# Editing a nanobody against a bacterial DUF488 domain-containing protein

The target, a bacterial DUF488 domain-containing protein: MSKIKIAIQRAYDAPAEEEESFRVLVDRLWPRGLKKENLELDFWAKDISPSAEVRKKYHSHPDDFAAFKKSYLKELESNPNLDFLTKELGKHKRIILLYASKDKEHNNAVVLKEFLEKKMG

The starting nanobody, numbered sequentially along its chain: QVQLVESGGGLVQAGGSLRLACIASGRTSLLKISAWFRQAPGKEREFVAAIKLRDGDAYYGESVKGRFTISRDNAKNTVYLQMNRLKPEDTAVYFCAADYVTTFGPADPGEYDFWGQGTQVTVSS

In silico complex, binder last:
């Protein structure tokens, strides 16, 4: 039984330093202008991120987060990397999902957090 | 910047053992994963083994499982490959690789930013 706490944080925001955490980037593309050494990233889970097709469709219709969420959840349910990811995350008490989008409410990390909480909670 | 230097290569009889070392220098405290790849003449680079430096979890290519062991000594910034029961098909140049970030694909050479120059391993029959 997992006691994992999952939080999200924008990759460009300063990290909360005092708490031990496992920091996971959940975007397919590396955030522009950030160096790996400055992000203090533990794991880049790019293959759990939304497909190019889902991202492109959402970019073309950015007011339809519900469609994005539905499509991304469908991809997550059949993602071959899911078991590997949950095994890695289960080693840690606190997970921080990092993302690059400026929209803190409507992004892939929000969807993934919700999915993982149900899967591992 | 990280520099990787392999050592321990050489000529060995089939059935023998050899231990490779990969010594890292530079900004090594941020390294999260290290790996060994090999390339035989006329063949594509093949994944051999990888190790996560924080927890020691290891991953092996199918052709070396049970014969090779990857390990690390973080205090010496060194990763080892213990190669037992060597076969002529293990003959290759062995490359050390490392990265500041772990991914799903430790077997993918494109996931590693830092590479050594390689050390030759030759297994005679």

Every structure, gain, loss and neutral result here is computed rather than measured.

## T102I+E111D

Does T102I+E111D make the binder stick better?

Prediction: No, modelled binding stays roughly where it was. In CDR3, Ile102 keeps threonine's backbone hydrogen bonds to target Asp42 and Trp44, while the shorter Asp111 still reaches target Lys46. Two salt bridges and some packing disappear elsewhere. We keep the starting design.

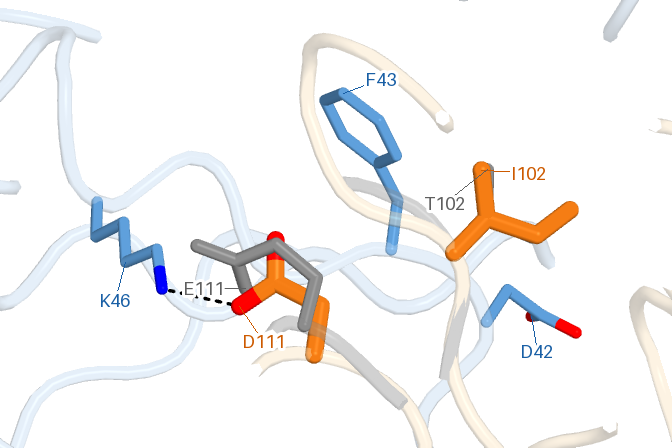
T102I+E111D beside target Asp42, Phe43 and Lys46, with old side chains gray, new ones orange and target residues blue. Throughout, dashed lines are the polar contacts of just the one model drawn; the text follows the consensus of the predictions, so the two can differ.

## Y100F+G105R

How does Y100F+G105R alter the interaction?

Prediction: The computed interaction is enhanced, making this the best design so far. In CDR3, Phe100 rests against target Lys36 and Glu37, as tyrosine did. Arg105 forms a salt bridge with target Asp47 where glycine had no lasting contact. That bridge may outweigh repulsion from nearby target Lys46, but the two edits are not separated.

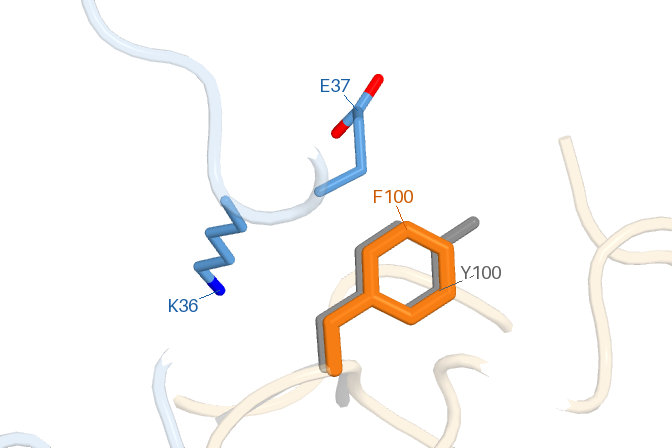
Y100F beside target Lys36 and Glu37.

## F104G

What consequence does F104G have?

Prediction: Modelled binding becomes far weaker, so Phe104 stays. Its ring nestles among target Phe43, Ala45, Asp47, Ile48, Asn81, Phe84 and Leu85. Glycine only grazes the surface, probably leaving this largely hydrophobic pocket empty.

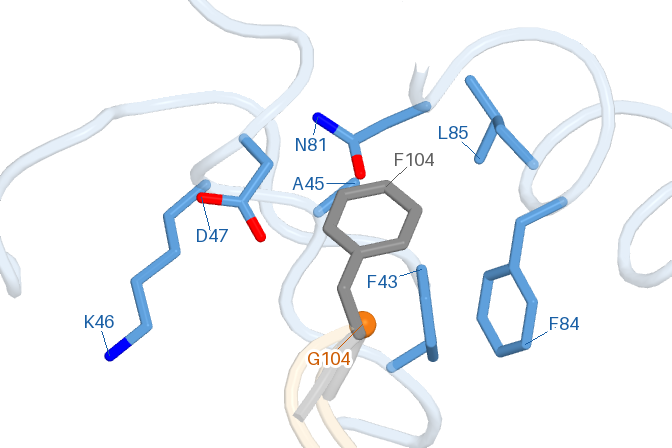
F104G among target residues including Phe43, Phe84 and Leu85.

## T103D+D113F

Say we introduce T103D+D113F. Gain, loss or no real change?

Prediction: A large expected loss, and both CDR3 edits are dropped. Thr103 only brushed target Phe43 and Trp44, while Asp113 paired with target Lys36. Phenylalanine cannot make that salt bridge, but the mutant cannot be placed reliably on the target, so the cause remains uncertain.

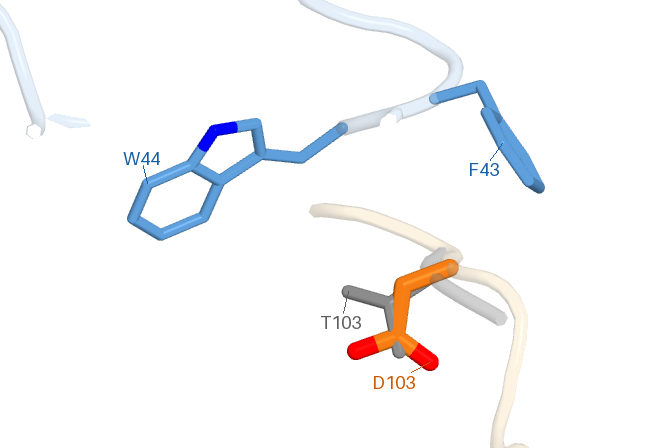
T103D with target Phe43 and Trp44.

## D99F

If we can afford only improvements, does D99F qualify?

Prediction: It doesn't; computed binding goes down. This CDR3 edit trades a salt bridge with target Lys36 for packing against it, and some packing elsewhere is lost. The ring seems a poor substitute for the charge, and Asp99 stays.

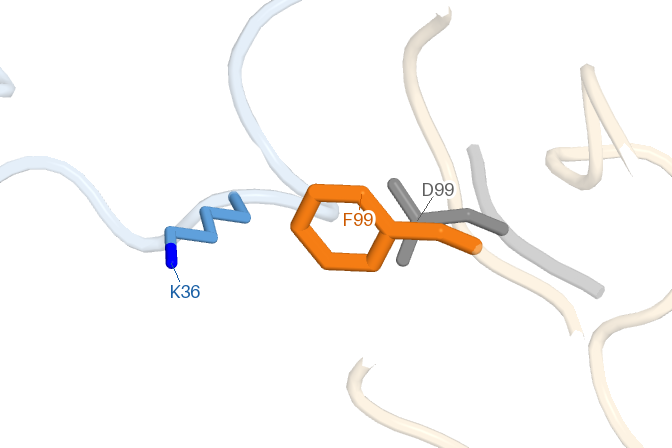
D99F beside target Lys36.

## R27K+V101E

Is the R27K+V101E mutant predicted to bind more strongly?

Prediction: No, it appears to bind far more weakly and is set aside. In CDR1, Lys27 preserves the salt bridge to target Glu37 but loses arginine's packing. In CDR3, Glu101 gains a bridge to target Lys36 but gives up valine's contacts with target Phe43 and Trp44. Lost nonpolar packing is a plausible cause, though either edit could contribute.

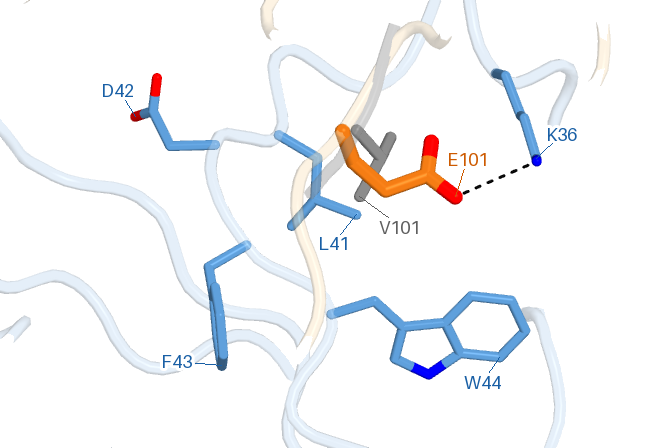
V101E among target Lys36, Leu41, Asp42, Phe43 and Trp44.

## P106F

Does P106F help the binder hold on?

Prediction: Yes, it improves modelled binding and is carried forward. Proline at this CDR3 position made no consistent contact, whereas phenylalanine lies against target Phe84. The gain probably comes from covering more of that aromatic surface.

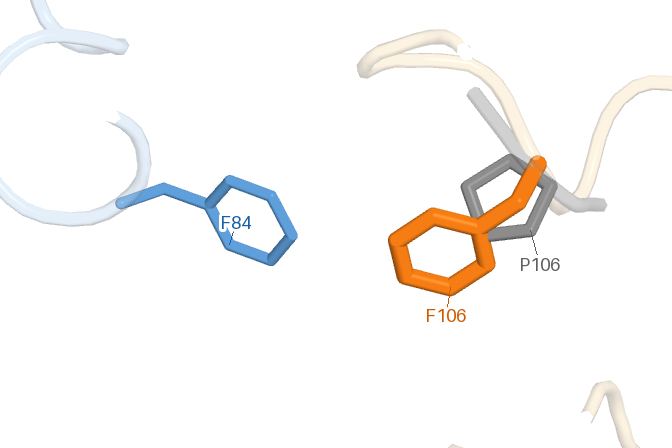
P106F beside target Phe84.

## K52M+D99N

What does K52M+D99N do to the interaction?

Prediction: It leaves the computed interaction essentially unaltered, so neither edit is kept. In CDR2, Met52 loses lysine's salt bridge with target Glu88, but escapes repulsion from target Lys91 and adds contact with target Phe84. Asn99 loses the bridge to target Lys36. A benefit and a cost may be cancelling.

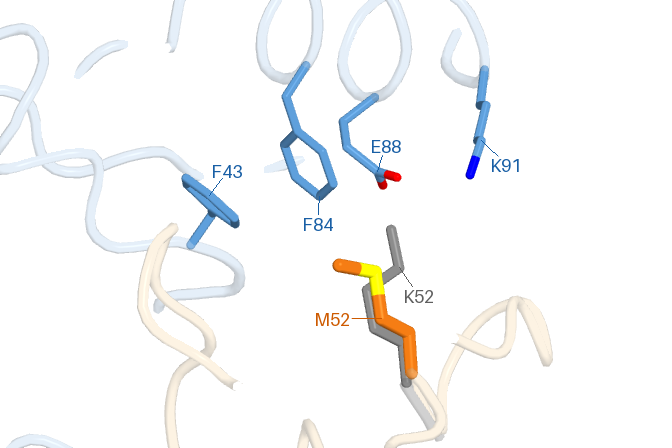
K52M with target Phe43, Phe84, Glu88 and Lys91.

## D99M+F106Y

What follows from D99M+F106Y?

Prediction: Binding is expected to weaken, and the mutant is dropped. Tyr106 still meets target Phe84, but Met99 has no stable contact to replace the salt bridge with target Lys36. That loss is the likelier cause, although tyrosine's added hydroxyl could also matter.

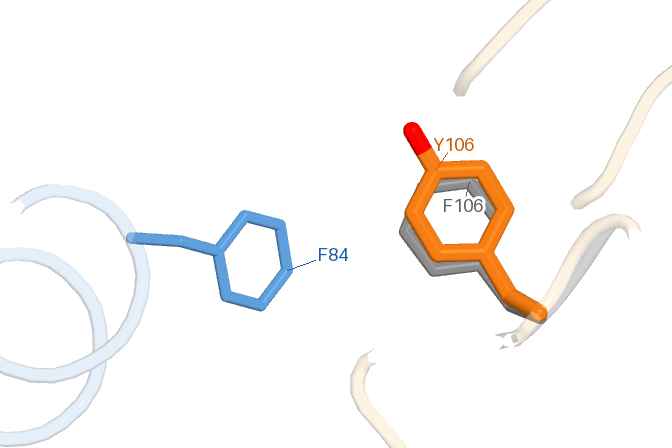
F106Y beside target Phe84.

## T102I

Suppose we make T102I alone. Gain, loss or no real change?

Prediction: No real change in modelled binding, so the edit is not adopted. Both residues sit against target Phe43 and hydrogen-bond to target Asp42 and Trp44. Those bonds join backbone to backbone, which probably explains why threonine's hydroxyl is dispensable.

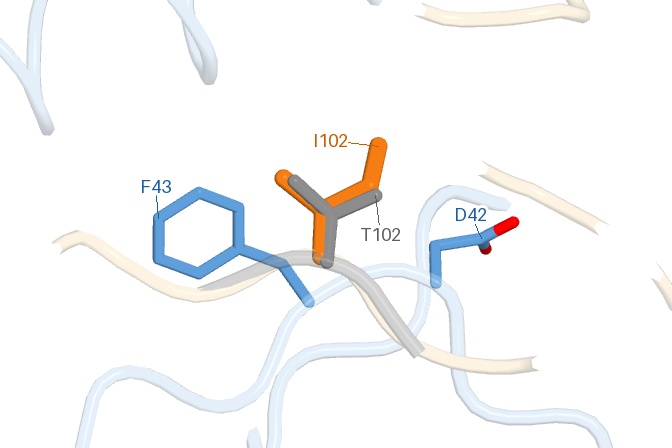
T102I beside target Asp42 and Phe43.

## V101L+R105D

Does V101L+R105D qualify as an improvement?

Prediction: It doesn't; computed binding falls, and neither edit stays. Leu101 reaches target Trp30 but loses target Phe43. Asp105 replaces arginine's salt bridge to target Asp47 with two neighboring negative charges. Repulsion is a reasonable explanation, though leucine's altered fit may share the blame.

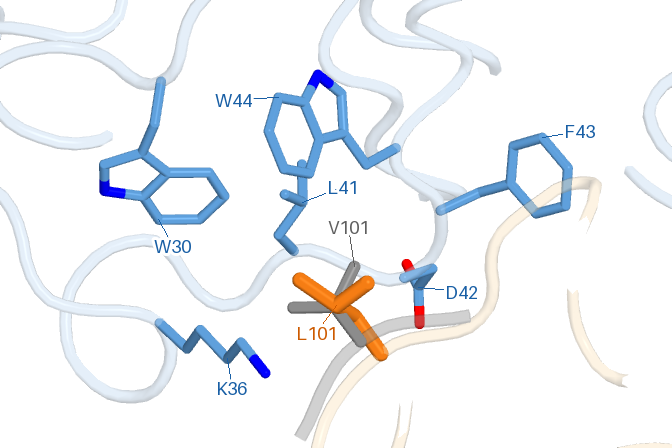
V101L among target residues including Trp30, Phe43 and Trp44.

## K52I+T102I

Should we expect K52I+T102I to bind more strongly?

Prediction: Yes, it appears stronger and becomes the best design so far. Ile102 preserves the existing contacts, while Ile52 only skims target Glu88 and Lys91. Because T102I alone was neutral, K52I probably drives the gain. Removing a positive charge near target Lys91 may be worth more than the lost bridge to target Glu88, a benefit that D99N could have masked in the Met52 mutant.

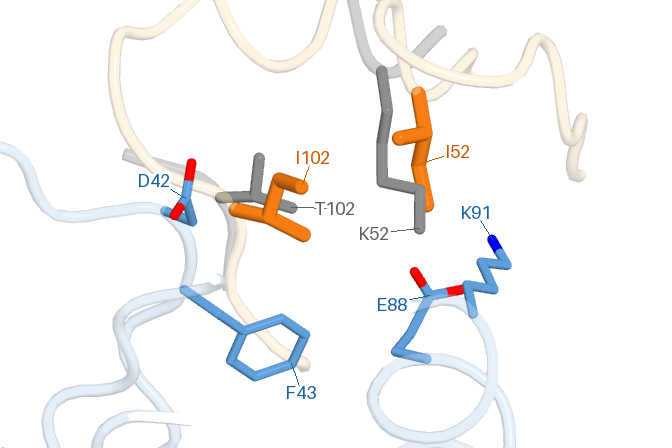
K52I+T102I with target Asp42, Phe43, Glu88 and Lys91.

## R54K+F100Y

Does R54K+F100Y tighten the binder's grip?

Prediction: No, modelled binding stays about level, and neither edit is kept. In CDR2, Lys54 retains the salt bridge with target Glu20 but loses contact with target His92. Tyr100 touches target Lys36 as well as Glu37. Tolerating tyrosine's return hints that G105R drove the earlier Y100F+G105R gain.

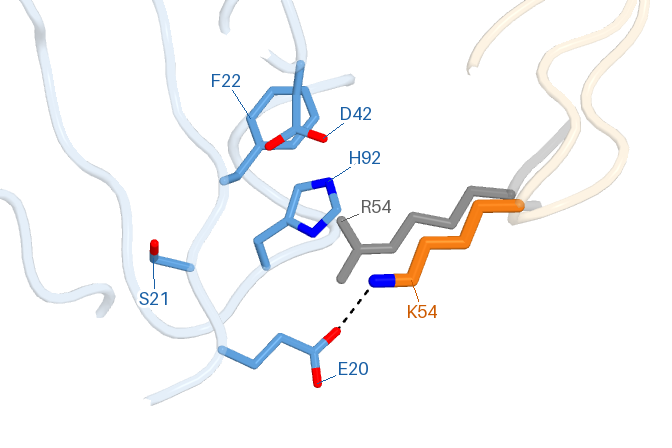
R54K near target residues including Glu20 and His92.

## R54M+F100M

How does R54M+F100M affect the interaction?

Prediction: The computed interaction is much the same, so Arg54 and Phe100 remain. Met54 keeps contact with target His92 without bridging to target Glu20, and Met100 lies along target Lys36 and Glu37. Neither the charge at 54 nor the ring at 100 seems essential.

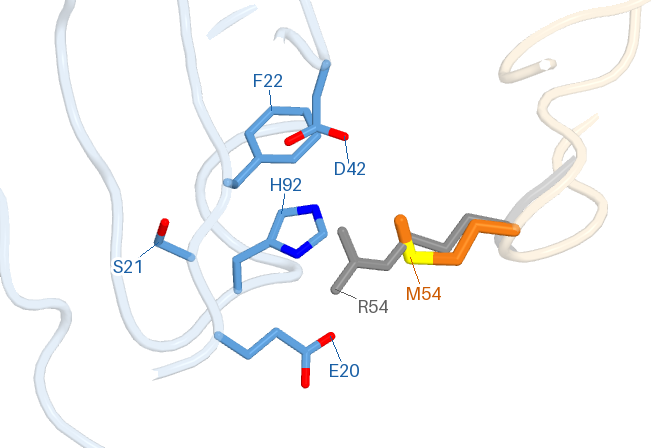
R54M near target residues including Glu20 and His92.

## T103W+F104M

What happens to binding with T103W+F104M?

Prediction: It is expected to become much weaker, and the mutant is discarded. Trp103 leans on target Trp44, which threonine scarcely reached. Met104 keeps most of the pocket contacts but loses target Phe84. Alongside F104G, this suggests that the pocket prefers a rigid aromatic ring, although added bulk at 103 may also hurt.

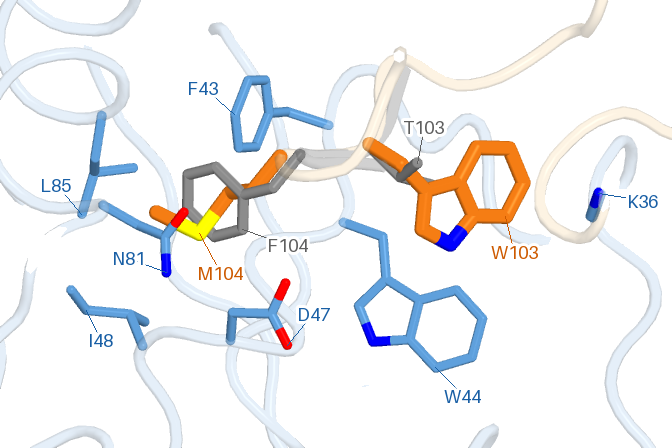
T103W+F104M among target residues including Phe43, Trp44 and Leu85.

## Y59W

Say we build in Y59W. Gain, loss or neither?

Prediction: Neither; modelled binding hardly moves, and Tyr59 stays. Tryptophan at this CDR2 position still covers target Phe84 but loses the hydrogen bond to target Glu88. The aromatic contact may matter more than that bond.

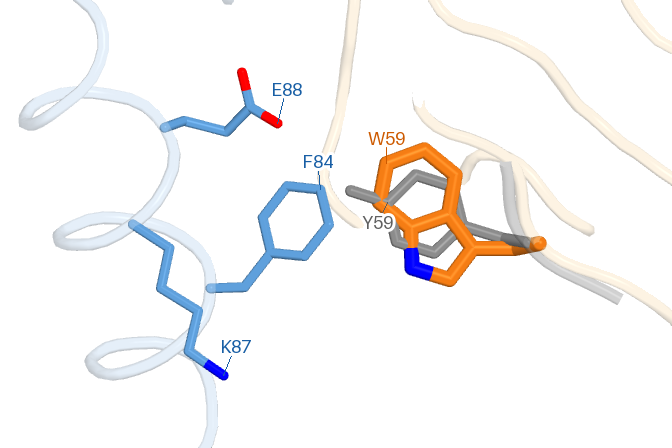
Y59W beside target Phe84, Lys87 and Glu88.

## K32W+R105N

On a budget reserved for improvements, does K32W+R105N make the cut?

Prediction: It doesn't; computed binding declines. In CDR1, Trp32 gains contact with target Phe22 but loses a hydrogen bond to the backbone of target Leu41. Trp32 and Asn105 offer hydrogen bonds in place of salt bridges to target Asp42 and Asp47, respectively. These acids may prefer positive partners, though binder Arg54 and Tyr59 also lose contacts.

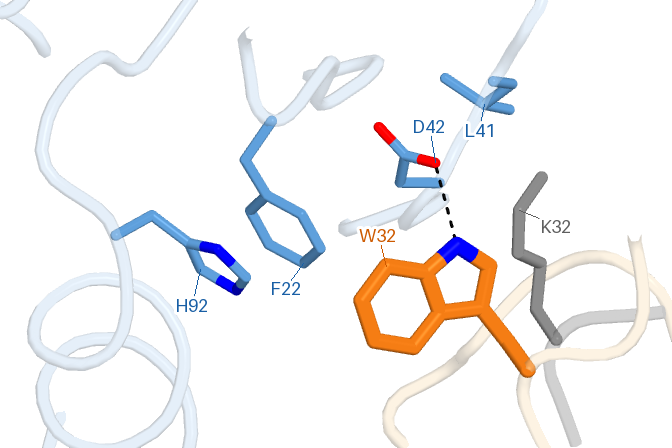
K32W among target Phe22, Leu41, Asp42 and His92.

## K52I+Y100F+T102I+G105R+P106F

The best design overall carries these five edits. Its interface is confidently modelled, and it is predicted to bind far better than the starting nanobody.

Its sequence: QVQLVESGGGLVQAGGSLRLACIASGRTSLLKISAWFRQAPGKEREFVAAIILRDGDAYYGESVKGRFTISRDNAKNTVYLQMNRLKPEDTAVYFCAADFVITFRFADPGEYDFWGQGTQVTVSS

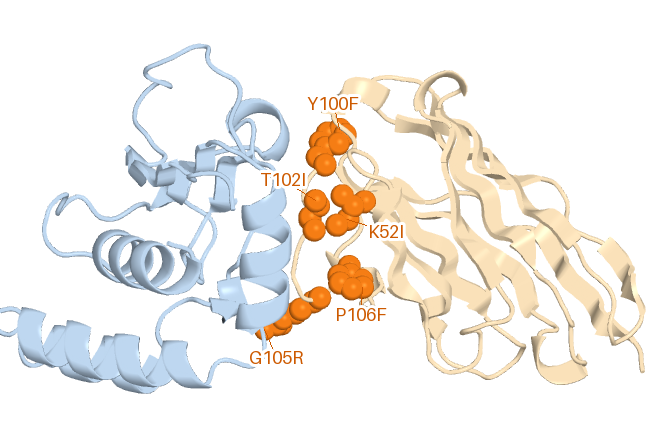
The final complex, with the target pale blue, the binder pale orange and the changed side chains as orange spheres.

So what does this target want? The predictions favor a nonpolar core in the binder's CDR3: Phe104 filling the pocket, Val101 against target Phe43 and Trp44, and Phe106 on target Phe84. Either threonine or isoleucine supplies the backbone pairing at 102.

Around that core, they favor complementary charges: Asp99 and probably Asp113 facing target Lys36, with Arg105 and Lys32 facing target Asp47 and Asp42. Of these, only Asp99 is tested alone. Binder position 52 appears better uncharged, 59 accepts tyrosine or tryptophan, and 54 and 100 are tolerant.

The predictions argue against removing the ring at 104, placing acids at 101 or 105, or trading the salt bridges to target Lys36 for hydrophobic bulk.